Biochemist: The target is IacP, a probable acyl carrier protein from Salmonella typhimurium: MNMDIEARVKKVITSCIAVDVDSINGQTHLVEDLYADSLDLIDIVFGLSEEFDISCNENDLPDMMTFADICRVVKKSLESRV

The starting antibody Fv, numbered sequentially along each chain, is: VH: QVQLQESGPGLVKPSETLSLTCTVSGFSIRGATWHWVRQAPGKGLEWLGVILGDIYVGYNTPFTSRLTISVDTSKNQFSLKLSSVTAADTAVYYCARRDDFAFEHWGQGTLVTVSS VL: EIVLTQSPDFQSVTPKEKVTITCRASQSIDNYLHWYQQKPDQSPKLLIKHASELMSGIPSRFSGSGSGTDFTLTINSLEAEDAATYYCQQSWNTQRTFGQGTKLEIK

Predicted structure:
Amino acid sequence: MNMDIEARVKKVITSCIAVDVDSINGQTHLVEDLYADSLDLIDIVFGLSEEFDISCNENDLPDMMTFADICRVVKKSLESRV
Amino acid sequence: QVQLQESGPGLVKPSETLSLTCTVSGFSIRGATWHWVRQAPGKGLEWLGVILGDIYVGYNTPFTSRLTISVDTSKNQFSLKLSSVTAADTAVYYCARRDDFAFEHWGQGTLVTVSS
Amino acid sequence: EIVLTQSPDFQSVTPKEKVTITCRASQSIDNYLHWYQQKPDQSPKLLIKHASELMSGIPSRFSGSGSGTDFTLTINSLEAEDAATYYCQQSWNTQRTFGQGTKLEIK
């Protein structure tokens, strides 16, 4: 996992949800562990799109349940830019 | 430990609506994305759709006009309705939970037969 | 739609031999490819995720390899209990698709 991607994803998450950045690990669930509601999840998607300059949208949400999921989606989106 | 169980009528008449429920135990339905997959007798696996709480629902393209997936968080259940069924819809229907982009947890499946 | 094509459709194999099953994707899917085993009248069982990551509790004789479009499931020294149908499945996009399946029988 790219350390730059991880740090930047954590920055986006903590800008949308009140959470200690050091408590976030690969298995941290946005809903079950961080209690994200639907608005929090949408804000994270927009934040990721802006932070990484990618086309992340609500259609990616089914694959964005954990921190590790988000990192995979971001990495995939960065590699798919053509 | 997460367990998924499909339930519903095993026999449905042509042109009617097939309706199934997946009951989830050992995990909150809000904490994951939930999928329906089916398998016609002697055939392969076919993905039908996904639901994430009240936020997102997605369907396999051929089914968009006939398929509805919904969730009832108070009962920890999600459901499938497939309208205007034909014999081609005869299958074992599975519910599944996505983990790390794959399906690690499956229900045991329920056979639905479409017949007069 | 991402089409996954498995080969062979069917194979009859002697115990203790090596079995190789392939899955080819119609477009690059990186390592978003997963393998399942399904025995008669049972639910699919996840064997390998992300092309090569063996799931906990799966015997080490199972392995996976590949990236992009070409993927392989290998069973070293086949056991009788490995008689089943095997499916690959892509998760590159929300529209999940499965390969058509490969049925293994034991001679």

Structural biologist: Every structure and outcome here is a computed prediction, and none has been tested by experiment.

Biochemist: Would heavy G31A + R98N strengthen the binder's grip on the target?

Structural biologist: No, the predicted grip is far weaker. Heavy R98, in CDR-H3, forms salt bridges with target D63 and D69 and a hydrogen bond to the target P62 backbone, while heavy G31, in CDR-H1, only grazes the surface. The mutant cannot be placed reliably, and neither mutation can be blamed alone.

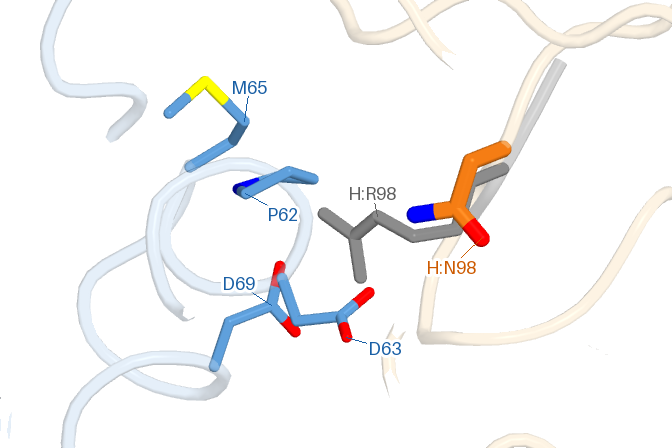
Heavy R98N, with the old side chain in gray, the new one in orange, and target P62, D63, M65 and D69 in blue. In every panel, a dashed line is a polar contact in that particular model; the text goes by what most predictions agree on, which may be fewer bonds.

Biochemist: Predict the consequence of heavy R30Y + G31R for target engagement.

Structural biologist: Probably much weaker engagement. Both original CDR-H1 residues lightly brush target V31 and E32, and the mutant has no dependable binding mode. Arginine may be too bulky for the glycine's place, but the two effects are not separated.

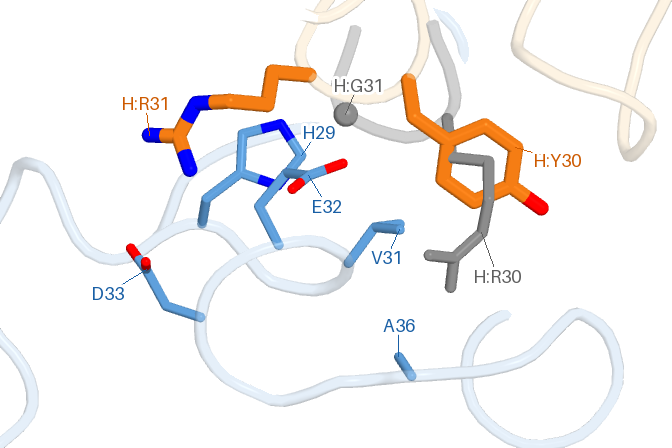
Heavy R30Y + G31R with target H29, V31, E32, D33 and A36.

Biochemist: What's the effect of heavy Y56V on binding?

Structural biologist: Negative, and strongly so in the prediction. This CDR-H2 tyrosine lies against target E58, N59 and P62. With valine the complex becomes uncertain, perhaps because a short, branched side chain cannot span the surface that the ring covers.

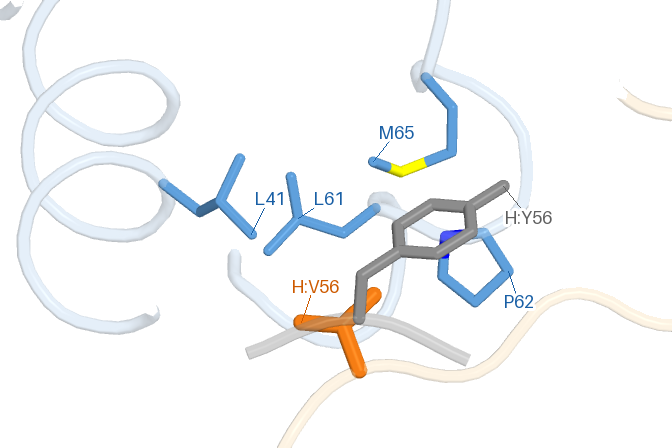
Heavy Y56V, with the old binder laid onto the new pose, beside target L41, L61, P62 and M65.

Biochemist: Hypothetically, would heavy R98L make binding worse or better?

Structural biologist: Far worse, as modelled. Leucine can reproduce neither arginine's salt bridges to target D63 and D69 nor its side-chain hydrogen bonding, and no convincing complex emerges. A sizeable hydrophobic group may sit poorly beside those carboxylates.

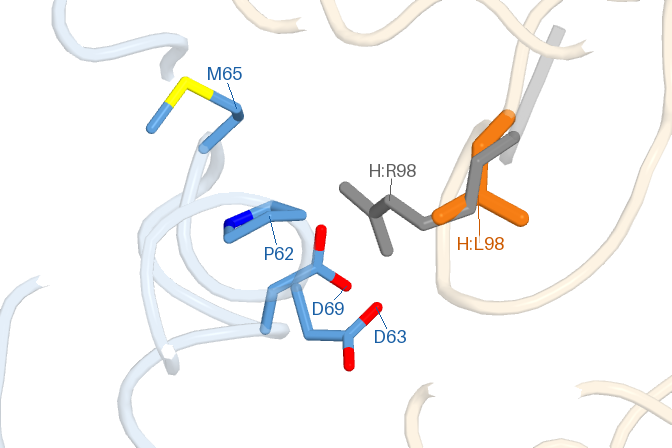
Heavy R98L with target P62, D63, M65 and D69.

Biochemist: Would light N93D tighten the grip?

Structural biologist: No, it is predicted to loosen it. Either residue at this CDR-L3 position only skims target K76, so the added charge earns no salt bridge. Some packing appears elsewhere, but heavy T33 loses its hydrogen bond to target P62 and heavy Y56 leaves target E58. The local contacts don't explain the decline.

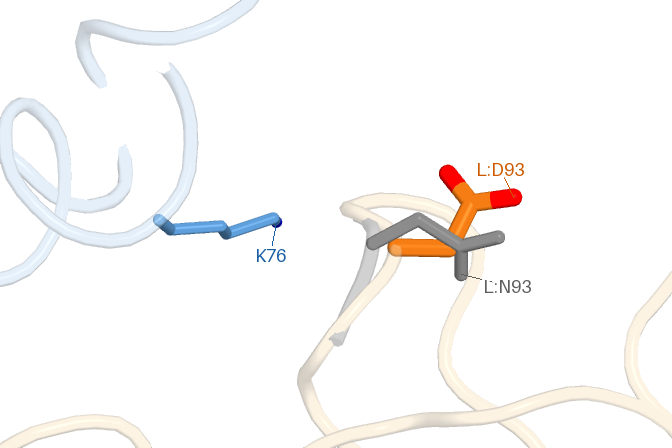
Light N93D with target K76.

Biochemist: What do you predict for engagement with heavy Y56Q?

Structural biologist: Probably weaker engagement. The tyrosine's contacts with target E58, N59 and P62 give way to an uncertain placement. Glutamine costs less than valine, but both fall short, suggesting that this patch prefers a broad aromatic ring, a common partner for proline.

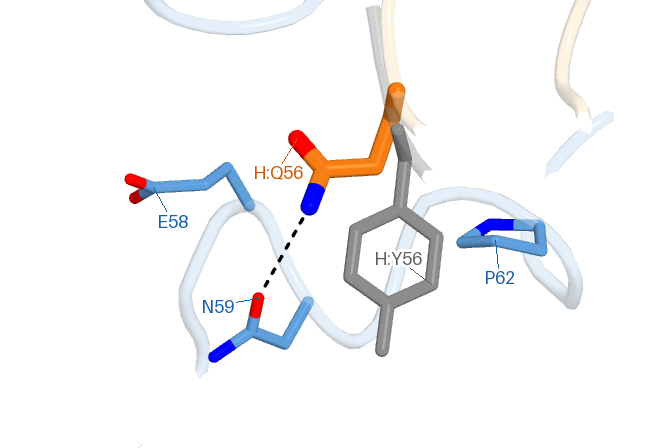
Heavy Y56Q with target E58, N59 and P62.

Biochemist: How does light Y32W affect binding?

Structural biologist: Negatively, by prediction. Tryptophan in CDR-L1 still rests on target R72 and K76, but tyrosine's hydrogen bond to the R72 backbone disappears, as does the bond from light H50 to that arginine. A new bond from the heavy G31 backbone to target E32 apparently doesn't compensate.

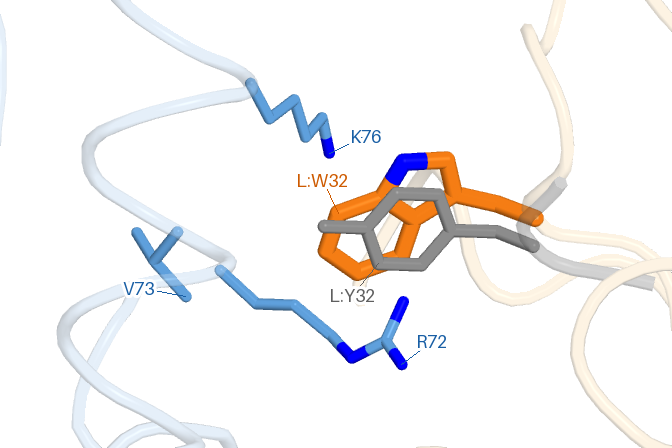
Light Y32W with target R72, V73 and K76.

Biochemist: Would heavy E104S make this a worse binder or a better one?

Structural biologist: Better, in the model, and it becomes the parent sequence. Neither residue at this CDR-H3 position touches the target consistently, so contacts don't explain the gain. Shedding a negative charge might help against an acidic target.

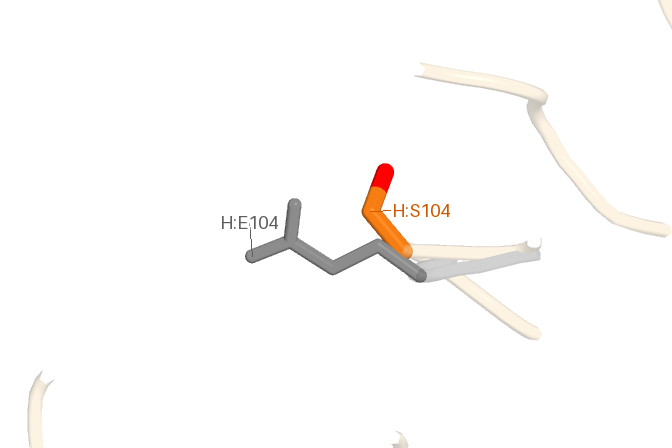
Heavy E104S, with no target residue close enough to be drawn.

Biochemist: Would heavy T33S + heavy D100S + light N31D strengthen the hold?

Structural biologist: Yes, predicted binding strengthens, and all three join the parent sequence. In CDR-H1, heavy S33 keeps the hydrogen bond to the target P62 backbone but stops packing against target M65. In CDR-H3, heavy D100S gives up a salt bridge to target R72 while removing a like charge beside target D69. In CDR-L1, light D31 turns a glancing contact with target R72 into a salt bridge. Relocating the acid plausibly keeps the attraction without the repulsion, though no single mutation can take the credit.

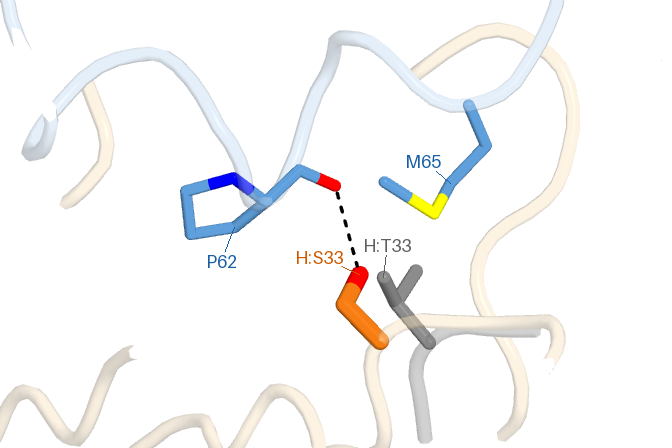
Heavy T33S with target P62 and M65.

Biochemist: Predict what light H50Q does to engagement.

Structural biologist: It probably becomes far weaker. The CDR-L2 histidine both touches target R72 and hydrogen bonds to it, whereas glutamine keeps only the packing. The lost bond or the ring's shape may matter, although the local change looks small for such a drop.

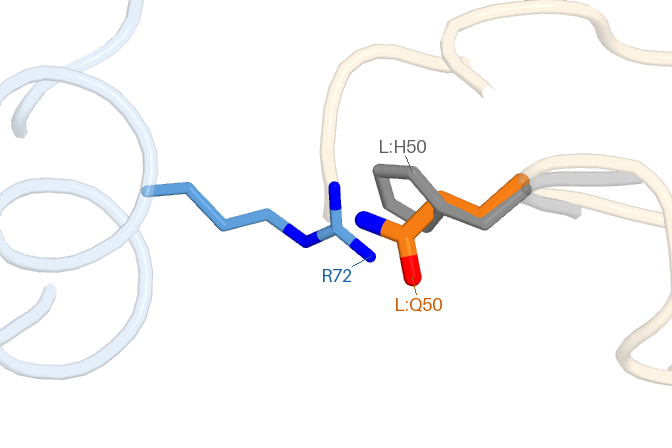
Light H50Q with target R72.

Biochemist: What's the effect of light D31S?

Structural biologist: Negative, with a large computed loss. Serine cannot form the aspartate's salt bridge to target R72, and the mutant finds no trustworthy position on the target. The charge may be especially valuable now that heavy D100 is gone.

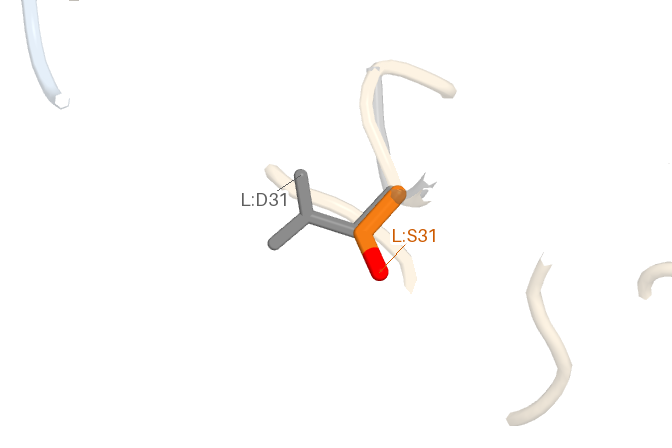
Light D31S, with the old binder laid onto the new pose and no target residue near enough to be drawn.

Biochemist: Hypothetically, is heavy G31A + heavy R98E + light N93D worse or better?

Structural biologist: Much worse, according to the prediction. Heavy R98E trades salt bridges with target D63 and D69 for a negative charge close to D63. Heavy A31 keeps a backbone hydrogen bond to target H29 and adds contact with target V31 and E32, while light D93 loses its faint contact with target K76. Repulsion is a likely contributor, but it isn't isolated.

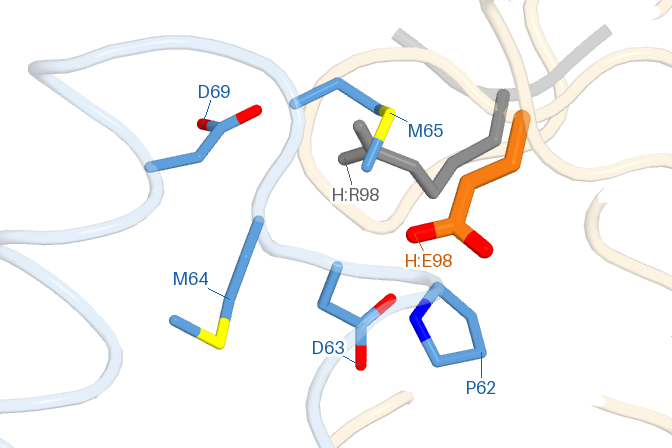
Heavy R98E with target P62, D63, M64, M65 and D69.

Biochemist: Would heavy I55M + light Y32Q + light H50D improve the grip?

Structural biologist: No, the expected grip weakens sharply. In the parent sequence, heavy I55 in CDR-H2 sits against target S38, and light Y32 and H50 both hydrogen bond to target R72. The mutant's arrangement is unresolved. Removing both rings around that arginine could be costly, though the methionine may contribute too.

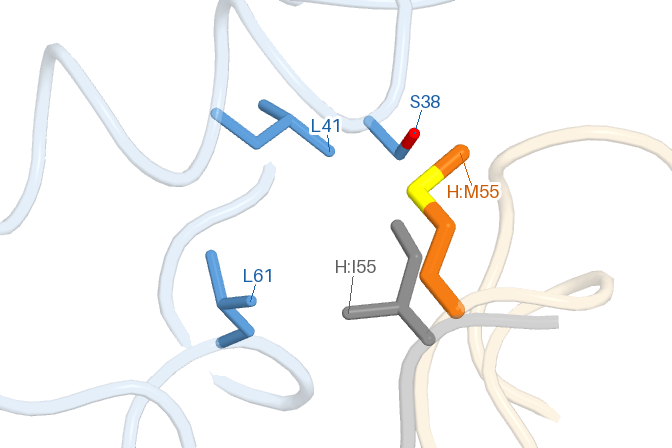
Heavy I55M with target S38, L41 and L61.

Biochemist: What consequence do you expect from heavy R98V + heavy F101D + light D31S?

Structural biologist: Probably far weaker engagement, with no reliable complex to inspect. Heavy F101 in CDR-H3 normally nestles against target D63, D69, R72 and V73, so aspartate would bring an acid toward two others. The salt bridges of heavy R98 and light D31 are removed as well, leaving several possible causes.

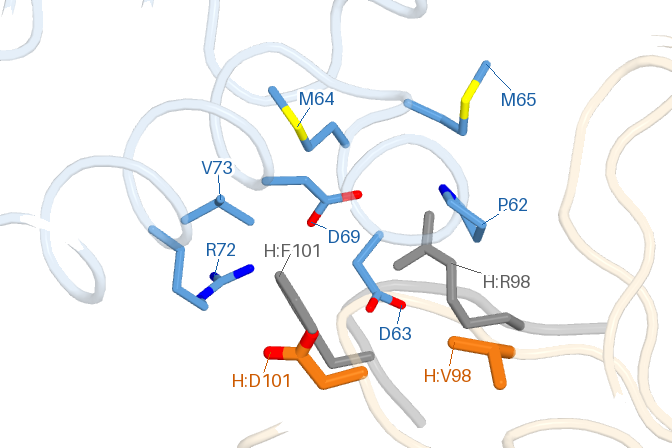
Heavy R98V + F101D with target P62, D63, D69, R72 and V73.

Biochemist: What is heavy V50W's effect on binding?

Structural biologist: Negative, and the modelled penalty is large. The CDR-H2 valine hardly reaches target P62, while tryptophan presses against both N59 and P62. However, heavy S33 loses its hydrogen bond to target P62, and heavy D54 and I55 lose their contacts with target S38. Despite new contacts elsewhere, the big ring seems to disturb its neighbors' fit.

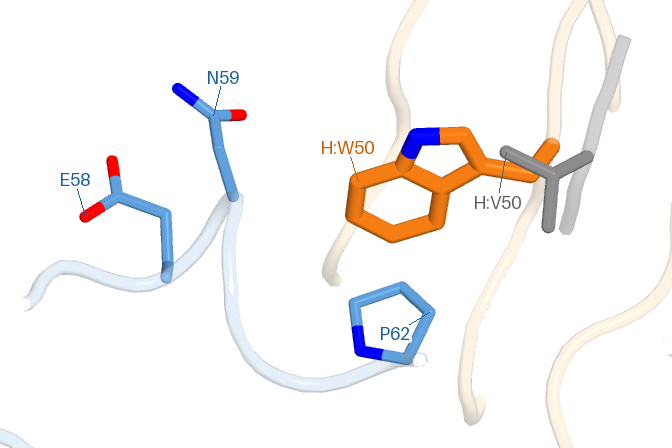
Heavy V50W with target E58, N59 and P62.

Biochemist: Would binding be worse or better with heavy R98G?

Structural biologist: Better, as computed, so this is the new parent sequence. Glycine gives up all the arginine's contacts with target P62, D63 and D69, and light Y32 loses its bond to the target R72 backbone. In exchange, heavy S100 hydrogen bonds to target D69, heavy L52 meets target P62, and heavy I55 reaches target L41. Those salt bridges are evidently dispensable here. Glycine may give the loops room to settle in a way leucine doesn't, although the two mutants have different parent sequences.

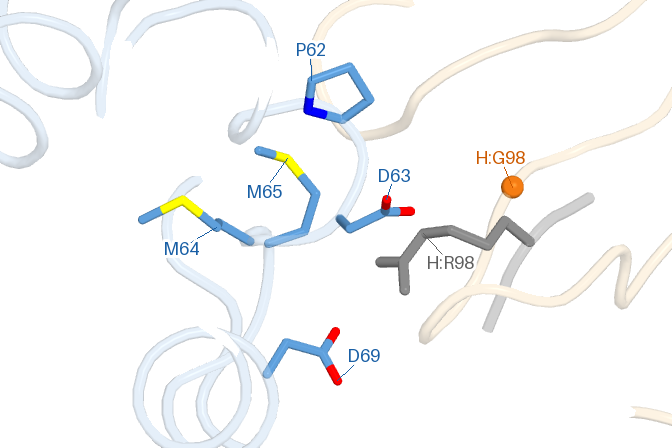
Heavy R98G with target P62, D63, M64, M65 and D69.

Biochemist: Would light T94H strengthen the grip?

Structural biologist: No, predicted binding stays roughly where it is, and the parent sequence keeps threonine. That CDR-L3 residue only brushes target N59, whereas histidine packs and hydrogen bonds with target N59 and D60. Light Y32 meanwhile loses its packing against target R72, so gains and losses may cancel.

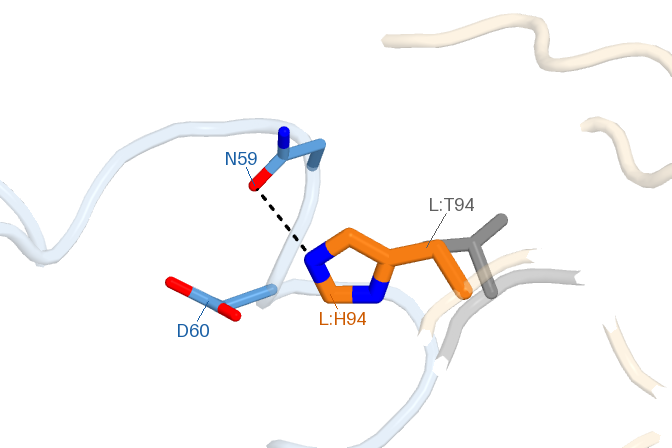
Light T94H with target N59 and D60.

Biochemist: Predict the consequence of heavy G31A + F103L.

Structural biologist: Probably slightly stronger engagement, and both enter the parent sequence. Heavy A31 retains the backbone hydrogen bond to target H29 and adds packing against target V31 and E32. Heavy position 103, in CDR-H3, makes no lasting target contact before or after. The added methyl group is a plausible explanation, but neither mutation appears alone.

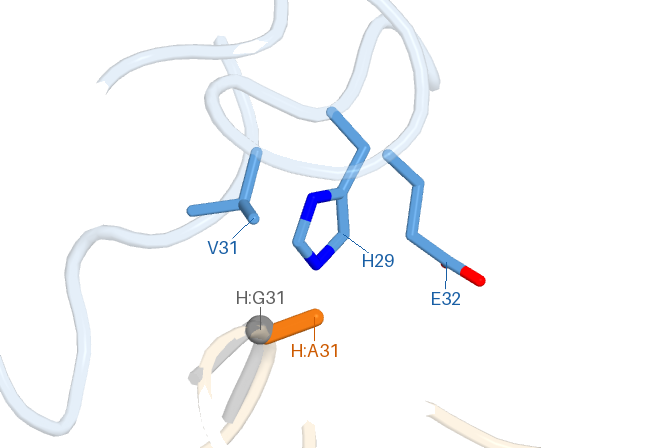
Heavy G31A with target H29, V31 and E32.

Biochemist: What's the effect of heavy A31W + R97K + F101E?

Structural biologist: Negative, severely so in the prediction, with no credible docking. Tryptophan may crowd target H29, V31 and E32 where alanine fits, and glutamate replaces a ring lying against target D63 and D69 with a like charge. Heavy R97 in CDR-H3 has no stable target contact but could support the loop. Their shares can't be separated.

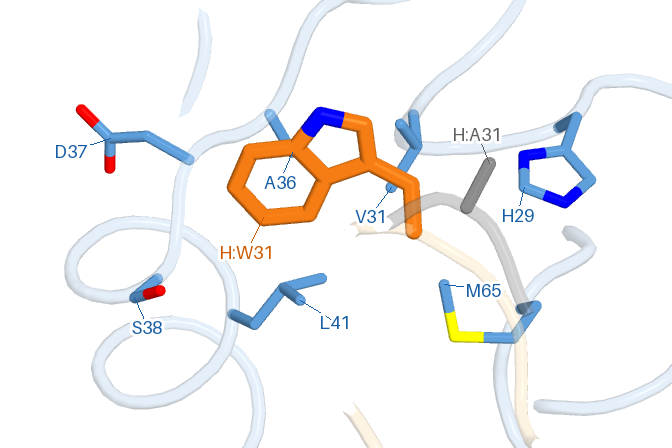
Heavy A31W with target H29, V31, A36, D37, S38, L41 and M65.

Biochemist: Which design comes out best overall?

Structural biologist: The one carrying heavy G31A + T33S + R98G + D100S + F103L + E104S and light N31D, which is predicted to bind far better than the start: VH: QVQLQESGPGLVKPSETLSLTCTVSGFSIRAASWHWVRQAPGKGLEWLGVILGDIYVGYNTPFTSRLTISVDTSKNQFSLKLSSVTAADTAVYYCARGDSFALSHWGQGTLVTVSS VL: EIVLTQSPDFQSVTPKEKVTITCRASQSIDDYLHWYQQKPDQSPKLLIKHASELMSGIPSRFSGSGSGTDFTLTINSLEAEDAATYYCQQSWNTQRTFGQGTKLEIK

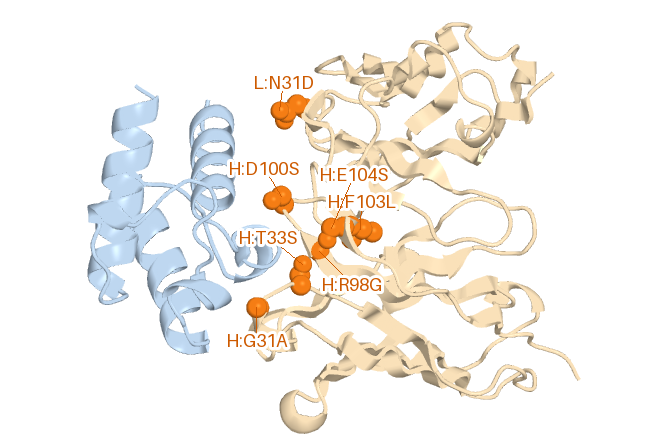
The whole final complex, with the target in pale blue, the binder in pale orange, and side chains that differ from the start as orange spheres.

Biochemist: So what does this target want from a binder?

Structural biologist: The predictions favor aromatic rings at heavy Y56, over target E58, N59 and P62, and at heavy F101, against target D63, D69, R72 and V73, though the phenylalanine is only ever replaced alongside other mutations. Heavy S33 hydrogen bonds to the target P62 backbone, while the hydrophobic heavy L52 and I55 cover target L61, M65 and L41. Around target R72, they favor an acid at light 31, tyrosine at light 32 and histidine at light 50. Light E53 also pairs with that arginine, light W92 holds target K76, and light R96 bridges to target D63.

Elsewhere they lean toward small residues: alanine at heavy 31, glycine at heavy 98, and serine at heavy 100 and 104. They argue against acids facing target D63 and D69, against bulk at heavy 50 and probably heavy 31, and against adding contacts at the expense of those the neighboring residues already make.